Mutations in a minibinder against poly [ADP-ribose] polymerase

The target is poly [ADP-ribose] polymerase from Elateroidea, possibly a single domain of it.

Target sequence: MESIIERFIPSEWTYQSGALSCHLVELDEYTQMYANLKQKVSRAFNLGVRKIARVENPYLWAQYLLRKEEYQTNGVVRELELFHDTSSHNVQSIVETNLDWRRAHRVKYGRGVSFSPSPAYANSESCRSNGTDRALIVAKVLVQNSETVATSVKLPSKGYDTTVGNCGNVYVKFYDDEFYPNYIIYYTSRRRR

Starting binder sequence: EFFFKLFFKFIKFSGKSIKDITFEDIALFLILSQIFKEYIKENRGDGDGEDNEEIKELMREFLRYLRRLLKELFEFAKEQ

The two are predicted to dock like this:
Amino acid sequence: MESIIERFIPSEWTYQSGALSCHLVELDEYTQMYANLKQKVSRAFNLGVRKIARVENPYLWAQYLLRKEEYQTNGVVRELELFHDTSSHNVQSIVETNLDWRRAHRVKYGRGVSFSPSPAYANSESCRSNGTDRALIVAKVLVQNSETVATSVKLPSKGYDTTVGNCGNVYVKFYDDEFYPNYIIYYTSRRRR
Amino acid sequence: EFFFKLFFKFIKFSGKSIKDITFEDIALFLILSQIFKEYIKENRGDGDGEDNEEIKELMREFLRYLRRLLKELFEFAKEQ
Repeated sequence: MESIIERFIPSEWTYQSGALSCHLVELDEYTQMYANLKQKVSRAFNLGVRKIARVENPYLWAQYLLRKEEYQTNGVVRELELFHDTSSHNVQSIVETNLDWRRAHRVKYGRGVSFSPSPAYANSESCRSNGTDRALIVAKVLVQNSETVATSVKLPSKGYDTTVGNCGNVYVKFYDDEFYPNYIIYYTSRRRR
Repeated sequence: EFFFKLFFKFIKFSGKSIKDITFEDIALFLILSQIFKEYIKENRGDGDGEDNEEIKELMREFLRYLRRLLKELFEFAKEQ
């Protein structure tokens, strides 16, 4: 008997109940996924990874899937793997309620939630403190029509859902549920000086 | 709109309280979305352009409504 869940839940999840609660599932360091994610971080800036967790949040996932369906009425939508660096203190809020463009401090390339395809770039733009516990969020991000923009732009032109800046190092999203915080890579920042 | 009444009747018909809403219930919303999309696709006829776009906009409104309902159910469940 095929359950409805099996059609929408990622096969790797450890989902065990019908509850909508968020679960952070620590990856075993010997898994291929752990190795793949660690390689991306280590090669980019040789940071000390403490642990990696998968975010299993059925609510946020369902919202993401519904948003994806909406984009698909317009044509093909891309799902990109992009990175967002933050303080480890922000992780719980993010995995429970998602990244929130209303809390963005920086407005470079648009007033929204910023991501980078480069972990090193994401780290260099946000890391300010010596020896602090940081988190690199590995997000699924929906992109359908992107626009290359200058630093001062605040919103995309009509018809574009994403702005791209700094030679492809920055992607900015402007609406809810266009991204899902899939994995959290916990690491300790190096001393800055 | 009639989809709103259908959803409310489904929740009530299932005998669940809002507190007991699960991902299975959300998956039913996703399946309904897919069924509706396939129904529109089969019934659009030979018309292109404006008729196609009107149906697509109706689908977008439906999906936005589902996302809003899901958010309201989630926020209610958190207050428990």

All structures and binding outcomes described here are computed predictions, not measurements.

1. The first variant changes E to N at position 24 and L to K at position 66. In the starting binder, E24 rests against target I5, and L66 against the target's own L66. The pair is predicted to destabilize the complex severely. No reliable binding arrangement emerges. A charge placed against leucine may be costly, but the two effects cannot be separated.

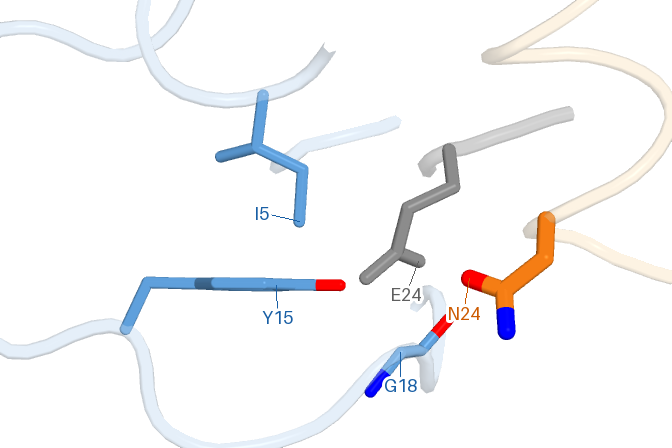
E to N at position 24, overlaid on the earlier pose near target I5, Y15 and G18, with the old side chain gray, the new one orange and target residues blue. In every panel, a dashed line is a polar contact in that particular model; only those that persist from model to model count as bonds in the text.

2. Binder L30 lies against target F8, L65 and L66. Mutating L to Y at position 30 is expected to enhance affinity. Tyrosine keeps those partners and reaches target E69, probably because its larger ring covers more of this nonpolar patch and its polar rim. This variant becomes the current lead.

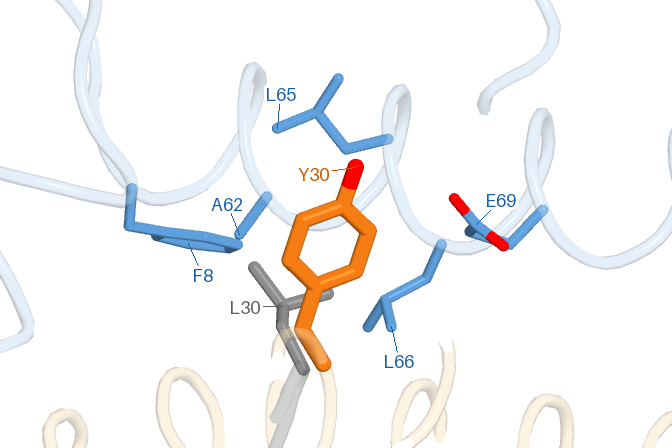
L to Y at position 30, with target F8, L65, L66 and E69.

3. The next mutation is R to E at position 67. The binder's arginine hydrogen-bonds to target Q63, touches target L66 and R67, and forms salt bridges with target E70 and D177. Predicted affinity decreases. Glutamate loses the bridges and the Q63 bonds and puts a negative charge beside E70, suggesting that the acidic neighbors matter more here than the target's nearby arginine.

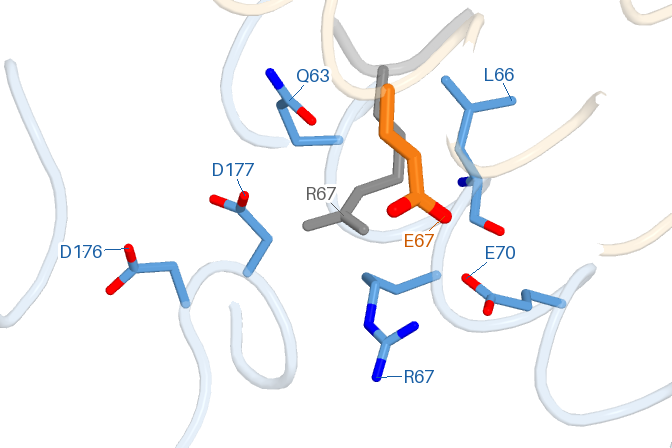
R to E at position 67, with target Q63, R67, E70 and D177.

4. This variant combines F to L at position 23 with L to T at position 63. Binder F23 nestles among target I5, F8, L20, P58 and A62, while L63 meets target E69 and E70. The predicted effect is strongly negative. L23 gains target Y15 but loses L20 and A62; T63 keeps its partners and adds target L66. Poorer filling of the hydrophobic site around position 23 is a plausible cause, though neither mutation is tested alone.

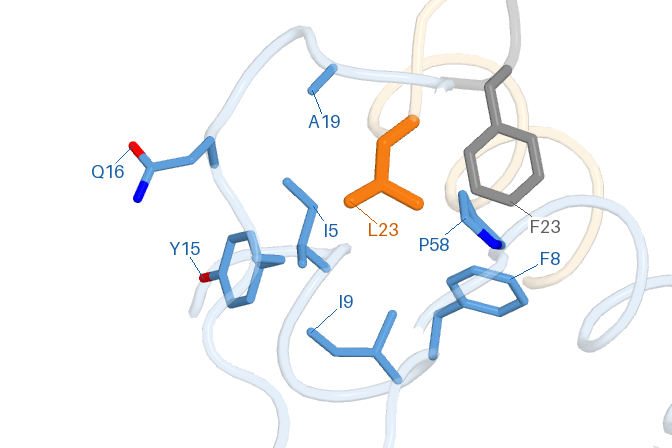
F to L at position 23, with the old binder overlaid on the new pose near target I5, F8, Y15 and P58.

5. Y to L at position 30 accompanies R to T at position 67. The tyrosine covers target F8, L65, L66 and E69, and the arginine engages target Q63, E70 and D177, among others. The combination is computed to be highly unfavorable. The model finds no dependable pose. Since the starting binder docks with L30, the loss of arginine probably adds to the cost of giving up the ring.

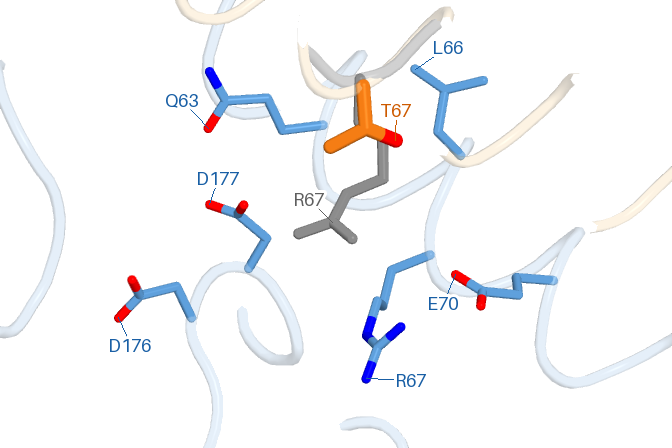
R to T at position 67, with target Q63, R67, E70 and D177.

6. Two mutations follow: R to A at position 60 and F to H at position 74. Binder R60 touches target E70 and hydrogen-bonds to T73 and N74, while F74 leans on target Y59. Together they are predicted to stabilize the complex. A60 keeps only T73, but H74 retains Y59, adds target L60 and hydrogen-bonds to the backbone of target E96. A ring with polar atoms may suit this spot, although the credit cannot be divided. Both mutations enter the current lead.

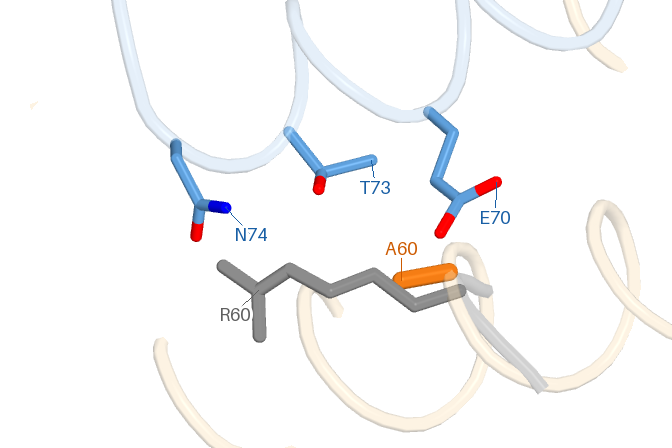
R to A at position 60, with target E70, T73 and N74.

7. Binder L73 only grazes target Y59. Changing L to A at position 73 is expected to reduce affinity. Alanine grazes the same residue, so the contacts do not explain the result.

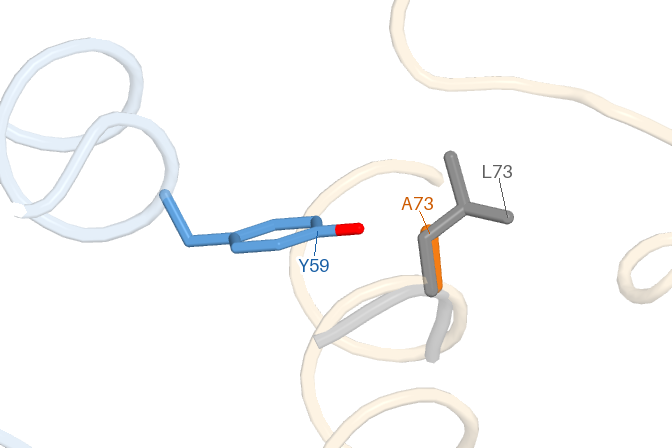
L to A at position 73, with target Y59.

8. Here the mutations are R to N at position 64 and L to V at position 66. Binder R64 forms a salt bridge with target E70, and binder L66 touches target L66. The predicted effect is negative. Valine keeps the leucine contact, whereas asparagine scarcely reaches E70. The missing bridge is a likely contributor, and valine's weaker preference for helices may be another.

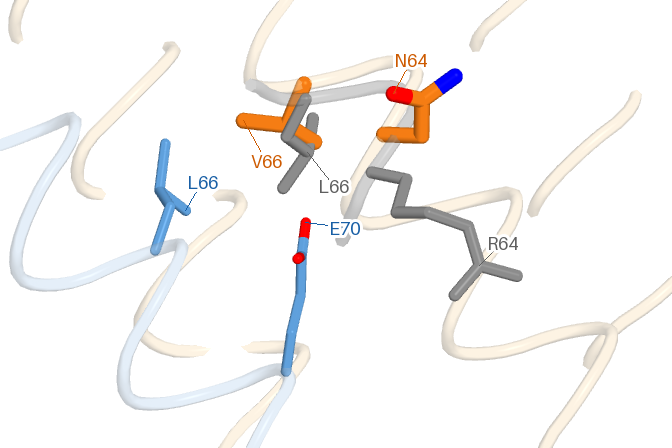
R to N at position 64 and L to V at position 66, with target L66 and E70.

9. Near the binder's C-terminus, K78 rests on target T97. With K to Y at position 78, predicted affinity decreases. Tyrosine makes no consistent contact with the target, perhaps because its rigid ring cannot settle where a flexible chain does.

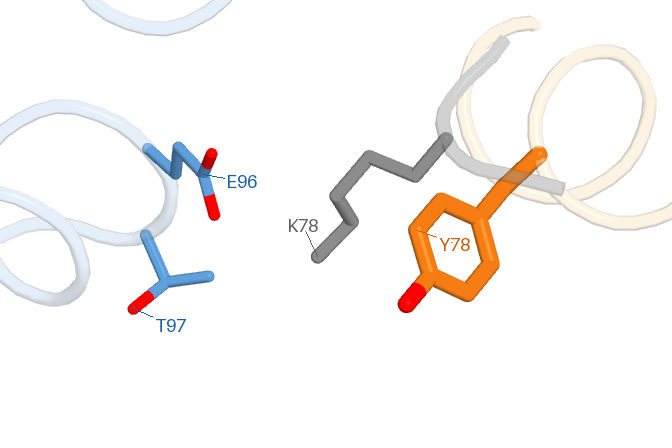
K to Y at position 78, with target E96 and T97.

10. Y to D at position 30 replaces the ring lying on target F8, L65, L66 and E69. This is predicted to destabilize the complex greatly. The binder shifts, D30 forms a salt bridge with target R7, and binder F23 leaves target I5, F8 and L20. The new charge pair apparently cannot make up for the lost hydrophobic packing.

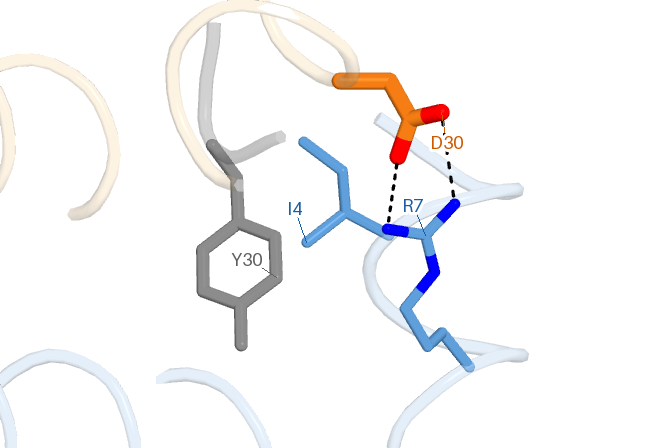
Y to D at position 30, with the old binder overlaid on the new pose near target I4 and R7.

11. This variant pairs L to F at position 63 with K to L at position 78. The old residues touch target E69 and E70, and target T97, respectively. Predicted affinity is essentially unchanged, and the current lead stays. F63 keeps E69 but not E70, while L78 still meets T97, suggesting that this contact needs no positive charge.

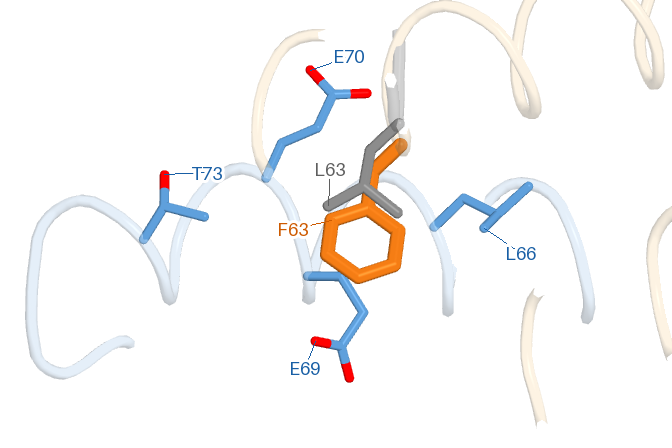
L to F at position 63, with target L66, E69, E70 and T73.

12. The mutation Y to N at position 30 puts a small, neutral amide in place of the ring that spans target F8, L65, L66 and E69. It is computed to be unfavorable. Asparagine leaves that patch and merely brushes target R7. The penalty is smaller than with aspartate, implying that losing the nonpolar surface is costly even without an added charge.

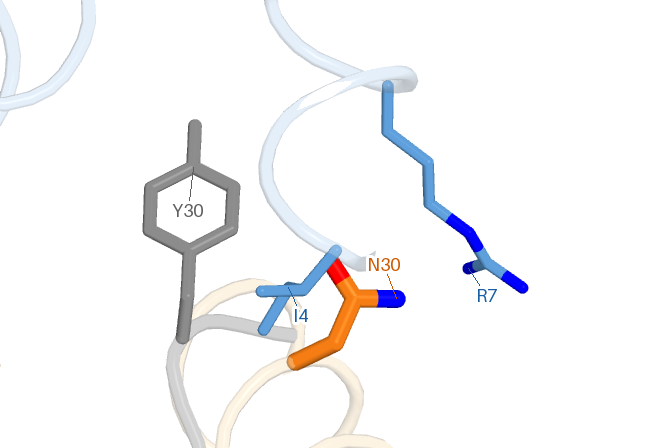
Y to N at position 30, with the old binder overlaid on the new pose near target I4 and R7.

13. L to Y at position 63 comes with L to M at position 73. Binder L63 contacts target E69 and E70, and L73 skims target Y59. The predicted effect is about neutral, so neither mutation is kept. Y63 adds target T73 as binder M59 loses it, and M73 still only skims Y59. Position 63 seems to accept aromatic rings without clear benefit.

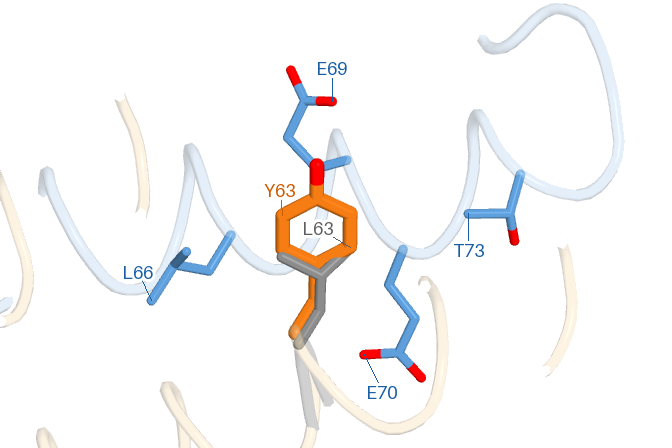
L to Y at position 63, with target L66, E69, E70 and T73.

14. The next pair is Q to D at position 34 and L to Y at position 70. Binder Q34 hydrogen-bonds to target E69, and L70 sits against target A62 and Q63. The variant is expected to reduce affinity sharply. D34 trades the hydrogen bond for a like charge beside E69. Y70 adds target Y59, but binder F23 and A77 lose their contacts with it. Repulsion, crowding or both could be responsible.

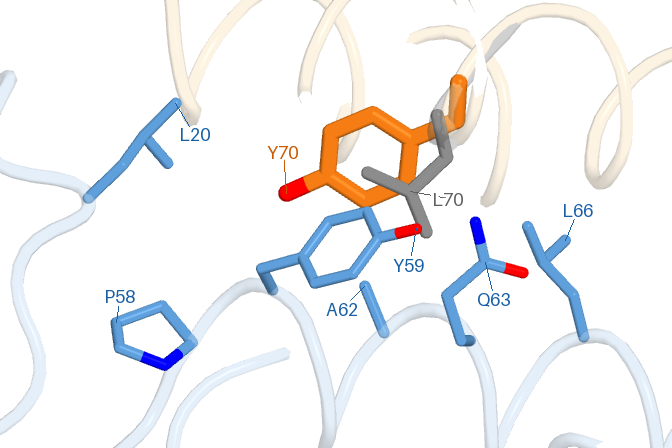
L to Y at position 70, with target Y59, A62 and Q63.

15. Binder A27 sits against target F8. For A to F at position 27, the predicted effect is negative. The new ring touches both F8 and target A62, but binder F23 loses F8 and Y30 loses target L65. Extra bulk here appears to displace well-placed neighbors.

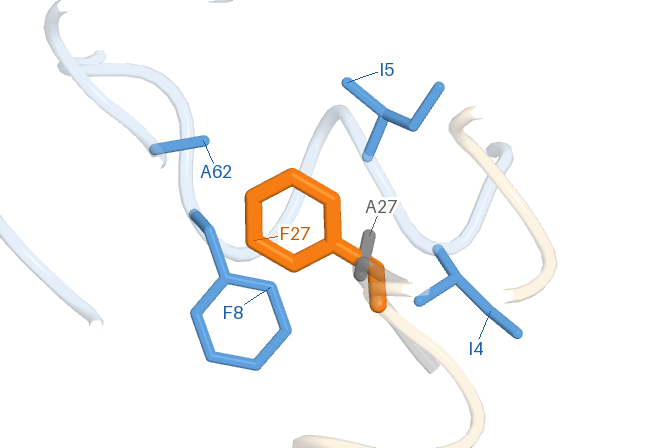
A to F at position 27, with target I4, I5, F8 and A62.

16. K to M at position 37 is combined with L to N at position 70. Binder K37 forms a salt bridge with target E69 and a hydrogen bond with target Q72; L70 contacts target A62 and Q63. Predicted affinity increases. M37 hardly touches E69, which now hydrogen-bonds to binder S33 and, through a backbone bond, to Q34. N70 hydrogen-bonds to target Q63 and the backbone of target Y59. These polar contacts may outweigh the lost bridge, though neither mutation is isolated. Both are carried forward.

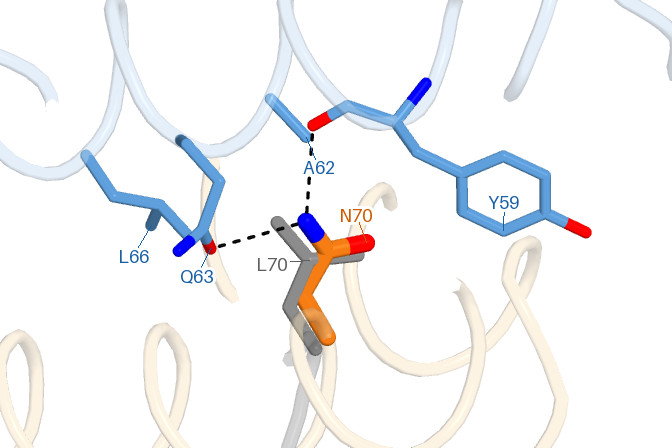
L to N at position 70, with target Y59, A62, Q63 and L66.

This last variant is the best overall, with a confidently modelled interface and much higher predicted affinity than the starting binder. It carries L to Y at position 30, K to M at 37, R to A at 60, L to N at 70 and F to H at 74.

Final binder sequence: EFFFKLFFKFIKFSGKSIKDITFEDIALFYILSQIFMEYIKENRGDGDGEDNEEIKELMAEFLRYLRRLNKELHEFAKEQ

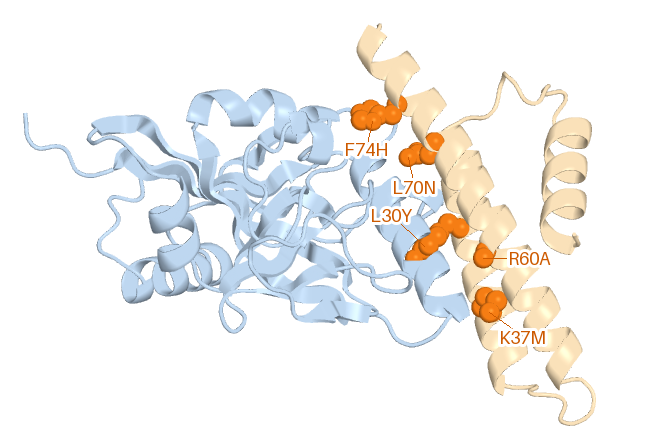
The whole final complex, with the target pale blue, the binder pale orange and side chains that differ from the start as orange spheres.

The predictions favor a binder whose second helix covers the target's hydrophobic surface with aromatic rings: F23 among target I5, F8, L20 and P58, and Y30 across target F8, L65 and L66. Between them, binder position 27 does better small. On the third helix, they favor arginines at 64 and 67 facing target E70 and, for 67, D177, along with leucine at 66. Hydrogen-bonding residues at 70 and 74 appear to suit target Q63 and the backbone of Y59 and E96, although each arrives with a second mutation. Binder positions 37 and 60 can do without their positive charges in those combinations, and 63 tolerates larger rings.

The predictions argue against small polar residues at binder position 30, a bulky ring at 27 or 78, alanine at 73, and acidic side chains facing target E70 or, less certainly, E69.